Mutating a nanobody against a Ruminococcus DUF3850 protein

The target, a DUF3850 domain-containing protein from Ruminococcus: MLHDLKIAPEWFETVISGIKTFEVRREDDKVFHPNDVLQLREFDGKKYTGRQCIADVRFVLRGEYCRDGYCIMSIVVRDRADRALDIKPCPFCPEGKGKLEKTGNLIYVKCDTCGATGTCVAIAENYCANDAAIELWNRRSNK

The starting nanobody: DVQLVESGGGLVQPGGSLRLSCAASESDLSLYTVAWYRQGPGEQRELVAVIFRDGEAVYADSVKGRFTISRDNAKNMVYLLMSNLRPEDTAVYYCNRNSGGPWGQGTQVTVSS

Folding the sequences together gives this model.
């Protein structure tokens, strides 16, 4: 089940950083289950900011440890929004441009001219493989 | 961000079907989770369906069992097959790389007798 939920900016930051791995929600007209998917849309109290992320619900805690009508969900961010990182120039050729590529479950940057590749990264939960591949490529560039 | 192009909308009777298409020319969609959204008259844009990079699909409760999101990485396309359409499905439909914008023009779906 896909749920669309608002989240305050300070909590959004902690979720996308991987520090906050849980959500506390009231279950009035919505009921949450393991394997449900949450879209968390950042809302500053007046408007949606345009940022959002998707998380999987792993576990749902209910009962005496929760305020009446509330549950605590264990969550894992599945597909973090990428940060639109710039891909630095190829370190081996002056005209080559690095581009993201995907082969199976692996993501990497590849130079469109000389074929040099950065470190391959696997798609994983609580991880943005696109950003990680770019960051690893950018570490190899001195420009 | 790269803007995606939606197509396949139209006028259909209740109970009918349509297939929407989401195309990209400069971006490899296989790198991204792609989502379909819709916005009815005077309403906020709502998330309808998500297809992950591995092909797993998840649906909003209002469309589950009626809509199917799919991807064809060889053609660099994402689709939304809408079946058993209802008047409340009337909206402009948008696809996006799970980011909340920038948005394309969308494709209008109108369900009316």
């Amino acid at each position: 089940m896909l749920h669309d939920l608002k989240i305050a900016p300070e909590w959004f930051e902690t979720v996308i950083s991987g520090i906050k791995t849980f959500e506390v929600r009231r279950e009035d007209d919505k009921v949450f289950h393991p394997n449900d998917v949450l879209q968390l849309r950042e809302f500053d109290g007046k408007k949606y900011t345009g940022r959002q992320c998707i998380a999987d619900v792993r576990f749902v805690l209910r009962g005496e440890y929760c305020r009446d009508g509330y549950c605590i969900m264990s969550i894992v961010v599945r597909d973090r929004a990428d940060r639109a990182l710039d891909i630095k120039p190829c370190p081996f050729c002056p005209e080559g441009k690095g581009k993201l590529e995907k082969t199976g479950n692996l993501i990497y940057v590849k130079c469109d001219t000389c074929g040099a590749t950065g470190t391959c990264v696997a798609i994983a939960e609580n991880y943005c493989a696109n950003d990680a591949a770019i960051e690893l490529w950018n570490r190899r560039s001195n420009k | 961000d790269v803007q995606l192009v939606e197509s396949g909308g139209g006028l259909v009777q209740p109970g009918g079907s349509l297939r929407l298409s989401c195309a990209a020319s400069e971006s490899d969609l296989s790198l991204y989770t792609v989502a379909w959204y819709r916005q009815g008259p005077g309403e906020q844009r709502e998330l309808v369906a998500v297809i992950f990079r591995d092909g797993e699909a998840v649906y909003a409760d209002s469309v589950k069992g009626r809509f199917t999101i799919s991807r064809d990485n060889a053609k660099n396309m994402v689709y939304l097959l809408m079946s058993n359409l209802r008047p409340e499905d009337t909206a402009v439909y948008y696809c996006n790389r799970n980011s909340g914008g920038p948005w394309g023009q969308g494709t209008q779906v109108t369900v009316s007798s």

The site centers on target strands carrying Leu2, Val37, Gln39, Gln52, Ile54, Arg78 and Asp79, with loops and a helix nearby. The nanobody meets it with its three binding loops (CDR1, CDR2 and CDR3) and some framework residues. Numbering is sequential along each chain rather than by an antibody scheme. All structures and binding changes here are computed, not measured. Every mutation is in the binder, and each mutant is built from and compared with the best design so far.

1. What does Leu31→Tyr + Val58→Ile do to the starting design? The calculation strongly disfavors it. In CDR1, Leu31 lies against target Leu100, Glu101, Lys102 and Ile107, while Val58 in CDR2 touches target Leu2 and Val37. Either larger side chain might crowd its neighbors, but the mutant has no reliable modelled placement to inspect.

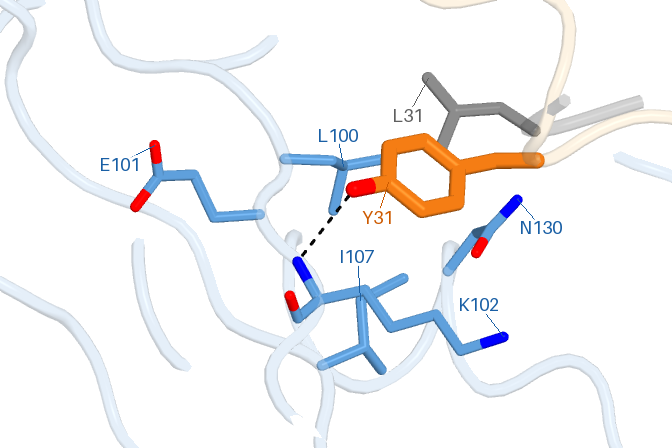
Leu31→Tyr near target Leu100, Lys102 and Ile107, with the old side chain gray, the new one orange and target residues blue. In every panel, a dashed line is a polar contact in that particular model; the text goes by what most predictions agree on, which may be fewer bonds.

2. How does Asp28→Thr + Thr33→Pro + Phe52→Leu + Asp54→Asn fare? Predicted affinity decreases sharply, and the binding position becomes uncertain. Asp28 and Asp54 have no stable contacts to lose, whereas Phe52 covers target Ile54 and Arg78. Proline cannot reproduce the hydrogen bond from Thr33 to target Asp79 and may distort CDR1.

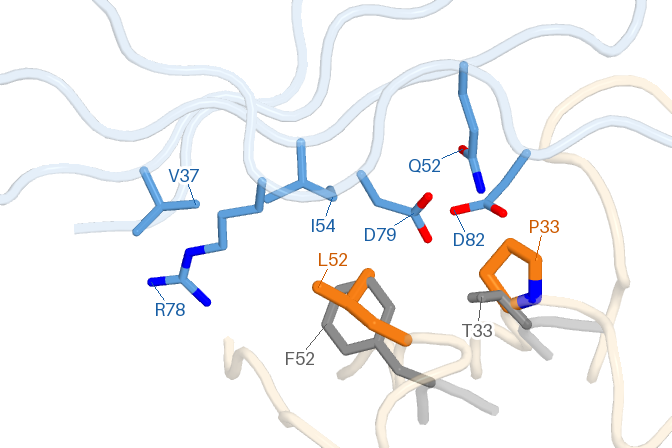
Phe52→Leu and Thr33→Pro beside target Ile54, Arg78 and Asp79.

3. What follows from Val58→Glu + Ser99→Thr? This mutant is predicted to bind more weakly. In CDR3, Thr99 reaches target Asp82, where serine only grazed target Gln52. Glu58 keeps target Val37 but loses Leu2, and binder Tyr59 loses its backbone hydrogen bond to that leucine. A charge probably suits this nonpolar patch poorly.

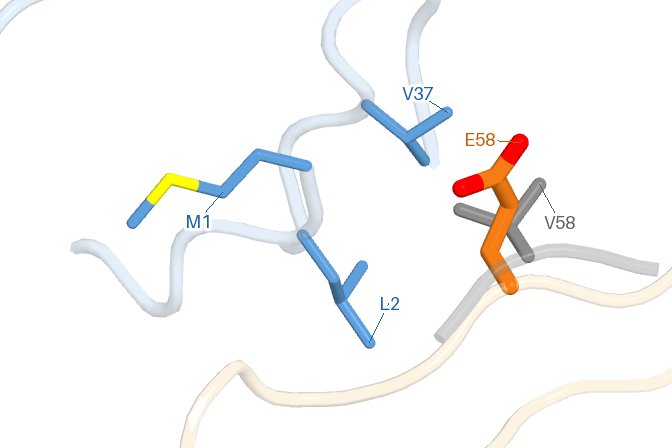
Val58→Glu with target Met1, Leu2 and Val37.

4. What about Tyr32→His + Glu56→Arg? The pair is computed to be very unfavorable, yielding no dependable complex. Tyr32 has only glancing contacts, but Glu56 in CDR2 forms a salt bridge with target Arg78. Reversing its charge could turn attraction into repulsion.

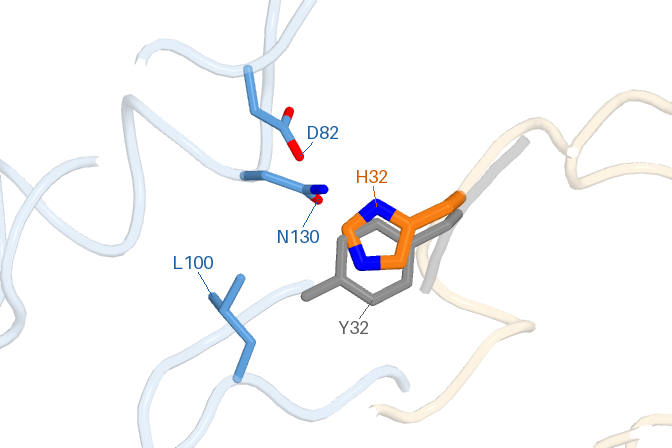
Tyr32→His near target Asp82, Leu100 and Asn130.

5. What is the effect of Tyr59→Leu + Gly101→Lys? Predicted affinity increases, making this the best design so far. The contacts do not explain why. Position 59 in CDR2 trades its backbone hydrogen bond with target Leu2 for light contact with Met1 and Leu2, and position 101 in CDR3 has no lasting contact before or after.

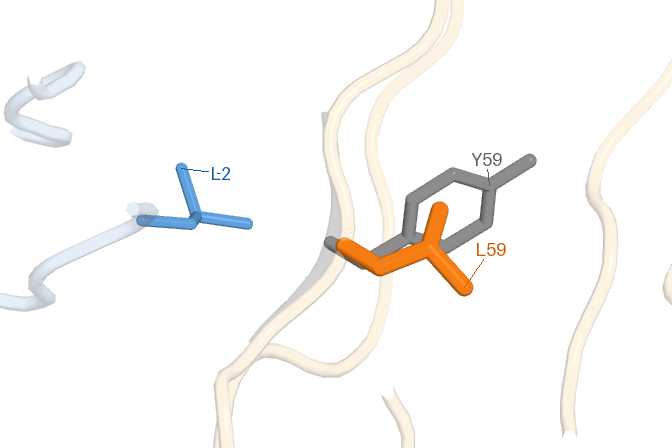
Tyr59→Leu next to target Leu2.

6. How does Thr33→Phe + Phe52→Leu + Asp54→Asn + Asn98→Pro compare? The calculation favors it, and all four mutations are kept. Phe33 replaces a hydrogen bond to target Asp79 with broad packing across target Gln52, Cys53, Ile54, Asp79 and Arg80. Leu52 still touches target Ile54 and Arg78, and the backbone of Asn54 hydrogen-bonds to target Tyr127. In CDR3, Pro98 gives up hydrogen bonding to target Gln52 and rests on it and Ala81. The nanobody shifts, bringing its Tyr32 onto target Leu85. The aromatic ring at 33 plausibly helps by burying more surface, though its share cannot be separated.

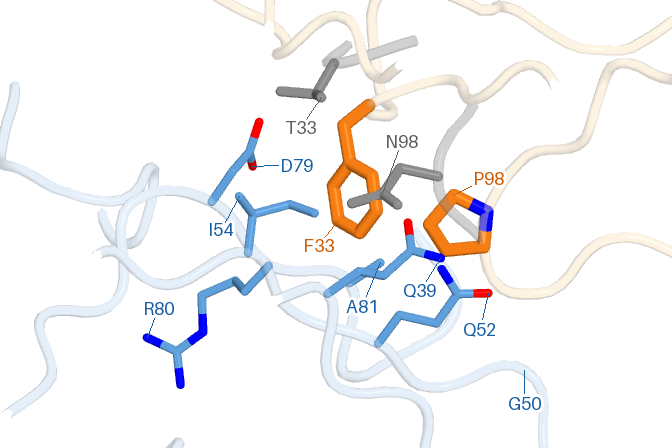
Thr33→Phe and Asn98→Pro among target Gln52, Ile54, Asp79, Arg80 and Ala81.

7. Where does Leu31→Lys + Tyr32→Phe + Leu52→Tyr + Arg53→Leu lead? The mutant is predicted to bind far more weakly, with no trustworthy position on the target. Arg53 in CDR2 forms salt bridges with target Asp79 and Asp131, which leucine cannot do. Lys31 also brings charge toward target Leu85, Ile87, Leu100 and Ile134, Phe32 lacks tyrosine's hydroxyl, and Tyr52 adds bulk near target Ile54. Any of these could contribute.

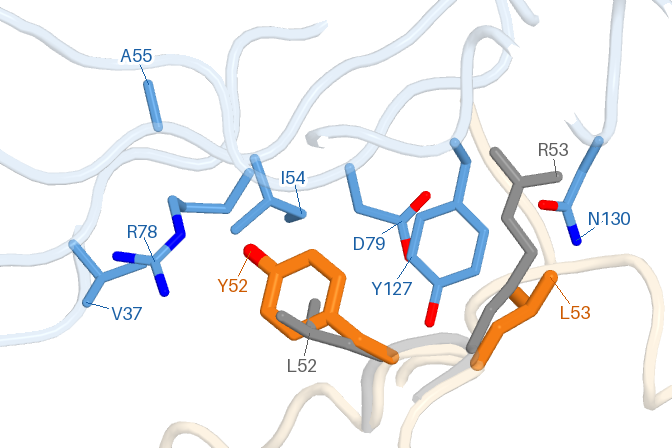
Arg53→Leu and Leu52→Tyr, overlaid on the earlier pose, near target Ile54, Arg78, Asp79 and Tyr127.

8. What happens with Arg53→Lys + Pro98→Leu? Predicted affinity decreases greatly. Lysine keeps the salt bridge to target Asp79 but loses Asp131 and Tyr127, suggesting that arginine's broad, flat tip matters as well as its charge. Leu98 only brushes the target where proline sat against Gln52 and Ala81, and binder Tyr32 leaves target Leu85.

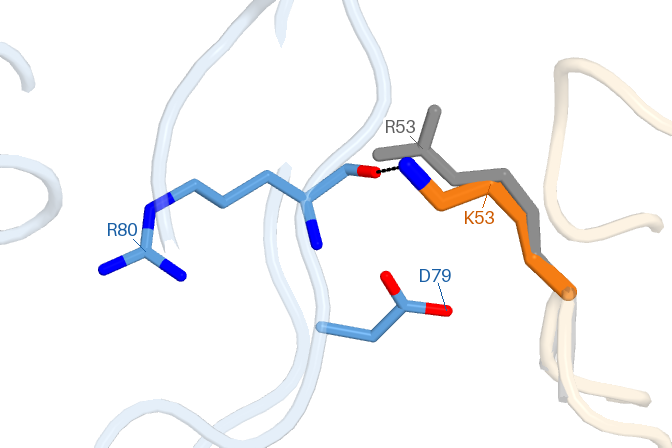
Arg53→Lys with target Asp79 and Arg80, the old binder overlaid on the new pose.

9. What does Leu31→Asn + Ser99→Thr bring? It is predicted to bind more tightly and becomes the best design so far. Asn31 sheds most of leucine's nonpolar contacts, keeps target Ile134 and hydrogen-bonds to the backbone of target Leu85. Thr99 retains a backbone hydrogen bond with target Gly50 and adds contact with Arg83 and Ala84, while binder Tyr32 gains hydrogen bonds to target Asp86. Both mutations seem to settle the binder against this target loop. Thr99 also appeared in mutant 3, so its value may depend on its surroundings.

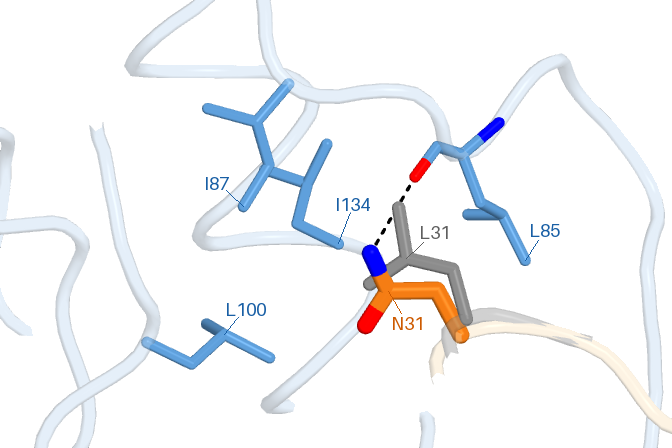
Leu31→Asn among target Leu85, Ile87, Leu100 and Ile134.

10. How does Asn31→Leu + Arg53→His turn out? The calculation heavily disfavors it. Histidine, shorter and mostly uncharged, loses both salt bridges and just skims target Asp79 and Arg80. The pose moves, with Leu31 back against target Leu100, Lys102 and Ile107, and several CDR1 hydrogen bonds to target Leu85 and Asp86 disappear. Two anchors appear to loosen together.

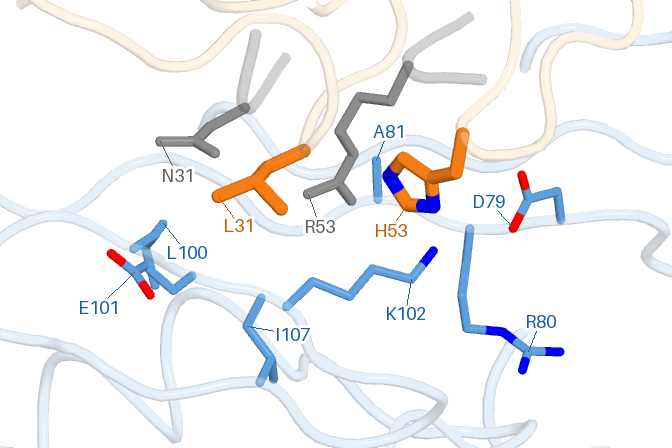
Arg53→His and Asn31→Leu with target Asp79, Arg80, Leu100, Lys102 and Ile107.

11. What comes of Pro98→Asn + Thr99→Ser? The change is computed to be unfavorable. Asn98 makes only faint contact with target Gly50 and Gln52, and Ser99 leaves target Gly50, Arg83 and Ala84 for Arg41, Tyr48 and Gln52. Binder Ser27, Asp28 and Asn31 lose their hydrogen bonds to target Asp86 and Leu85. Proline's rigid ring may help CDR3 hold the binder in position.

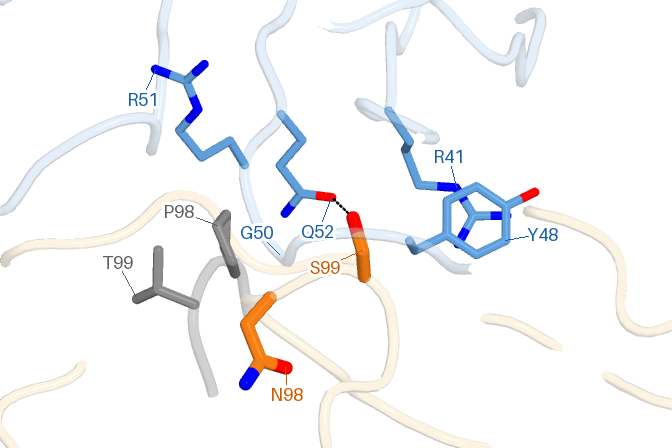
Thr99→Ser and Pro98→Asn near target Arg41, Tyr48, Gly50 and Gln52, the old binder overlaid on the new pose.

12. And Val58→Glu + Pro98→Asn? Predicted affinity decreases. This time Glu58 keeps target Leu2 and Val37 and adds a salt bridge to Arg78. Yet Asn98 leaves target Gln52 and Ala81 for Gly50, and the same three CDR1 hydrogen bonds vanish as in mutant 11. That points toward the shared loss of proline, without clearing glutamate.

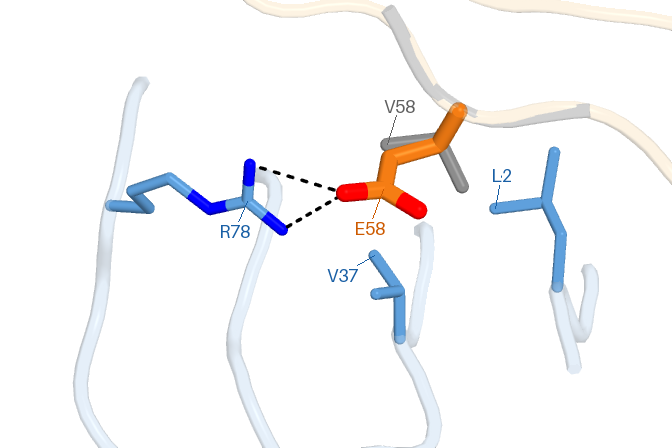
Val58→Glu with target Leu2, Val37 and Arg78, the old binder overlaid on the new pose.

13. What is the result of Tyr32→Lys + Val50→Trp? It is computed to be highly unfavorable, and no convincing arrangement emerges. Lysine could in principle pair with target Asp86, but it lacks the ring that Tyr32 lays against Leu85 and Asp86. In CDR2, tryptophan may be too large for the space Val50 fills beside target Leu2 and Ile54.

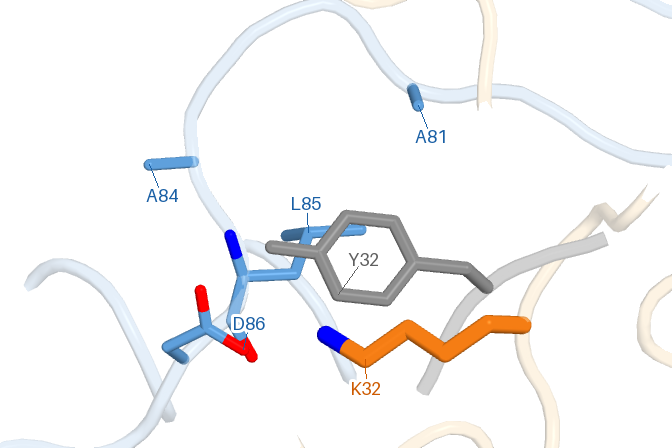
Tyr32→Lys, overlaid on the earlier pose, beside target Ala84, Leu85 and Asp86.

14. How does Phe33→Thr + Val58→Glu + Leu59→Tyr + Pro98→Asn perform? It is predicted to bind much more weakly, and its placement is unresolved. This is mutant 12 with the starting residues restored at 33 and 59. Since Leu59 hardly meets the target, losing the broad packing of Phe33 is the likelier reason for the steeper fall, though position 59 may matter too.

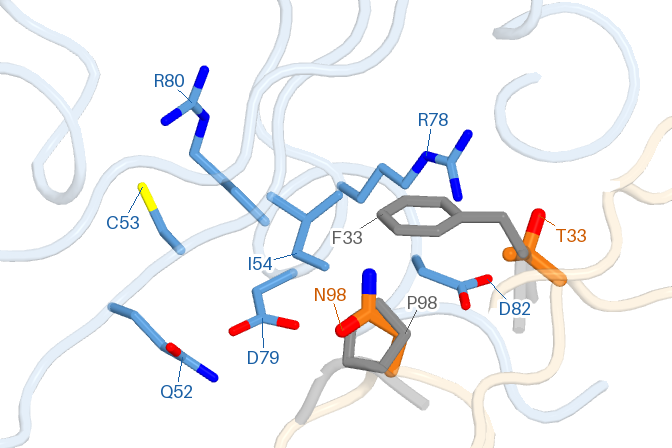
Phe33→Thr and Pro98→Asn near target Gln52, Cys53, Ile54, Asp79 and Arg80.

15. What does Ser27→Asn + Asp28→Tyr do in CDR1? The calculation disfavors it by a wide margin. Ser27 and the backbone of Asp28 both hydrogen-bond to target Asp86, whereas Asn27 scarcely reaches it and Tyr28 lies against target Lys97. Binder Tyr32 also loses its backbone partners at target Leu85 and Asp86, so the larger residues probably unsettle the whole loop.

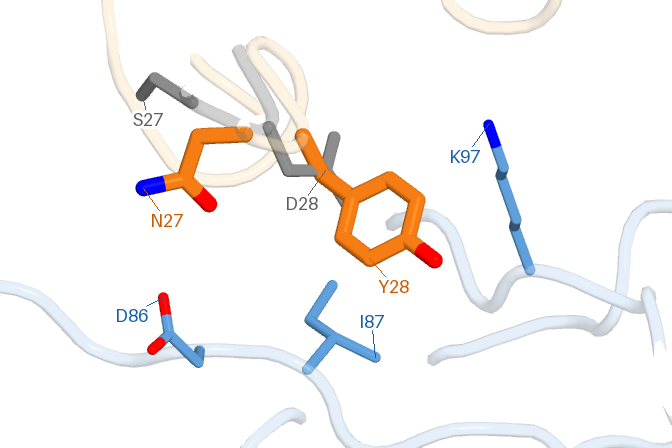
Asp28→Tyr and Ser27→Asn with target Asp86, Ile87 and Lys97, the old binder overlaid on the new pose.

16. What happens with Asn31→Leu + Phe33→Thr + Leu52→Phe + Pro98→Asn? Predicted affinity decreases steeply. These starting residues shift the pose and recover old contacts: Leu31 near target Leu100, Thr33 with target Asp79, Phe52 with target Arg78 and Asn98 with target Gln52. That apparently cannot repay the loss of the phenylalanine's packing at 33 and of CDR1 hydrogen bonds to target Leu85 and Asp86.

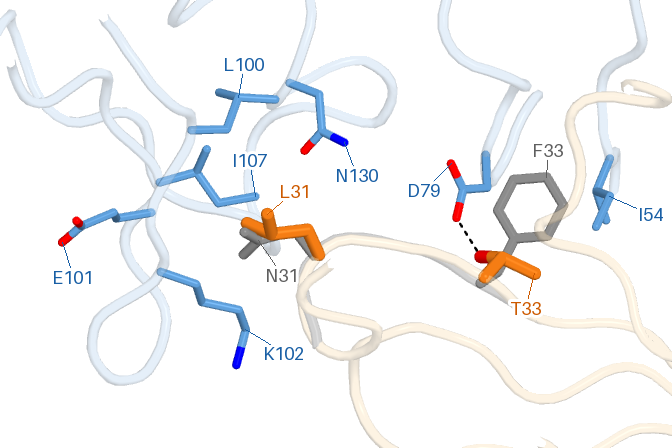
Asn31→Leu and Phe33→Thr with target Ile54, Asp79, Leu100 and Asn130, the old binder overlaid on the new pose.

The best design overall is mutant 9, which has a confidently modelled interface and is predicted to bind far more tightly than the start. It carries Leu31→Asn + Thr33→Phe + Phe52→Leu + Asp54→Asn + Tyr59→Leu + Asn98→Pro + Ser99→Thr + Gly101→Lys.

Its sequence: DVQLVESGGGLVQPGGSLRLSCAASESDLSNYFVAWYRQGPGEQRELVAVILRNGEAVLADSVKGRFTISRDNAKNMVYLLMSNLRPEDTAVYYCNRPTGKPWGQGTQVTVSS

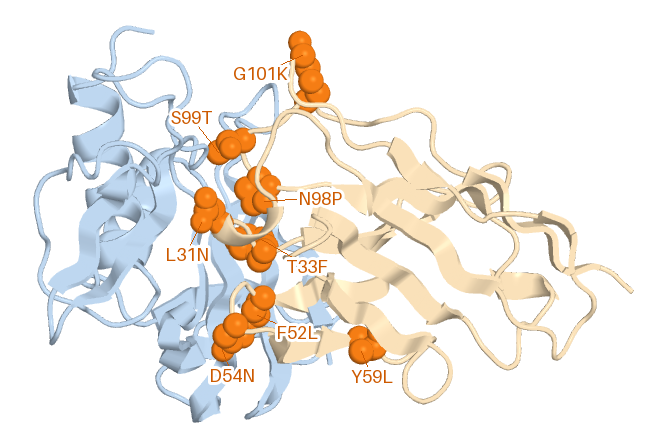
The final complex, with the target pale blue, the binder pale orange and side chains that differ from the start as orange spheres.

What does this target want from a binder? No mutation was tested alone, so each preference is an inference. The predictions favor an aromatic ring at binder position 33, spread over target Gln52 to Ile54, Asp79 and Arg80, and arginine at 53, bridging target Asp79 and Asp131. They favor hydrogen bonding to target Leu85 and Asp86 through binder Ser27, Asp28, Asn31 and Tyr32, supported by a salt bridge from binder Arg97. In CDR3 they favor rigid Pro98 against target Gln52 and Ala81, with Thr99 beside Arg83 and Ala84. Modest aliphatic side chains at binder positions 47, 50, 52 and 58 cover target Leu2, Val37 and Ile54. The predictions argue against replacing binder Arg53, even with lysine, against removing Phe33 or Pro98, against added bulk at 27, 28 or 50, and against glutamate at 58.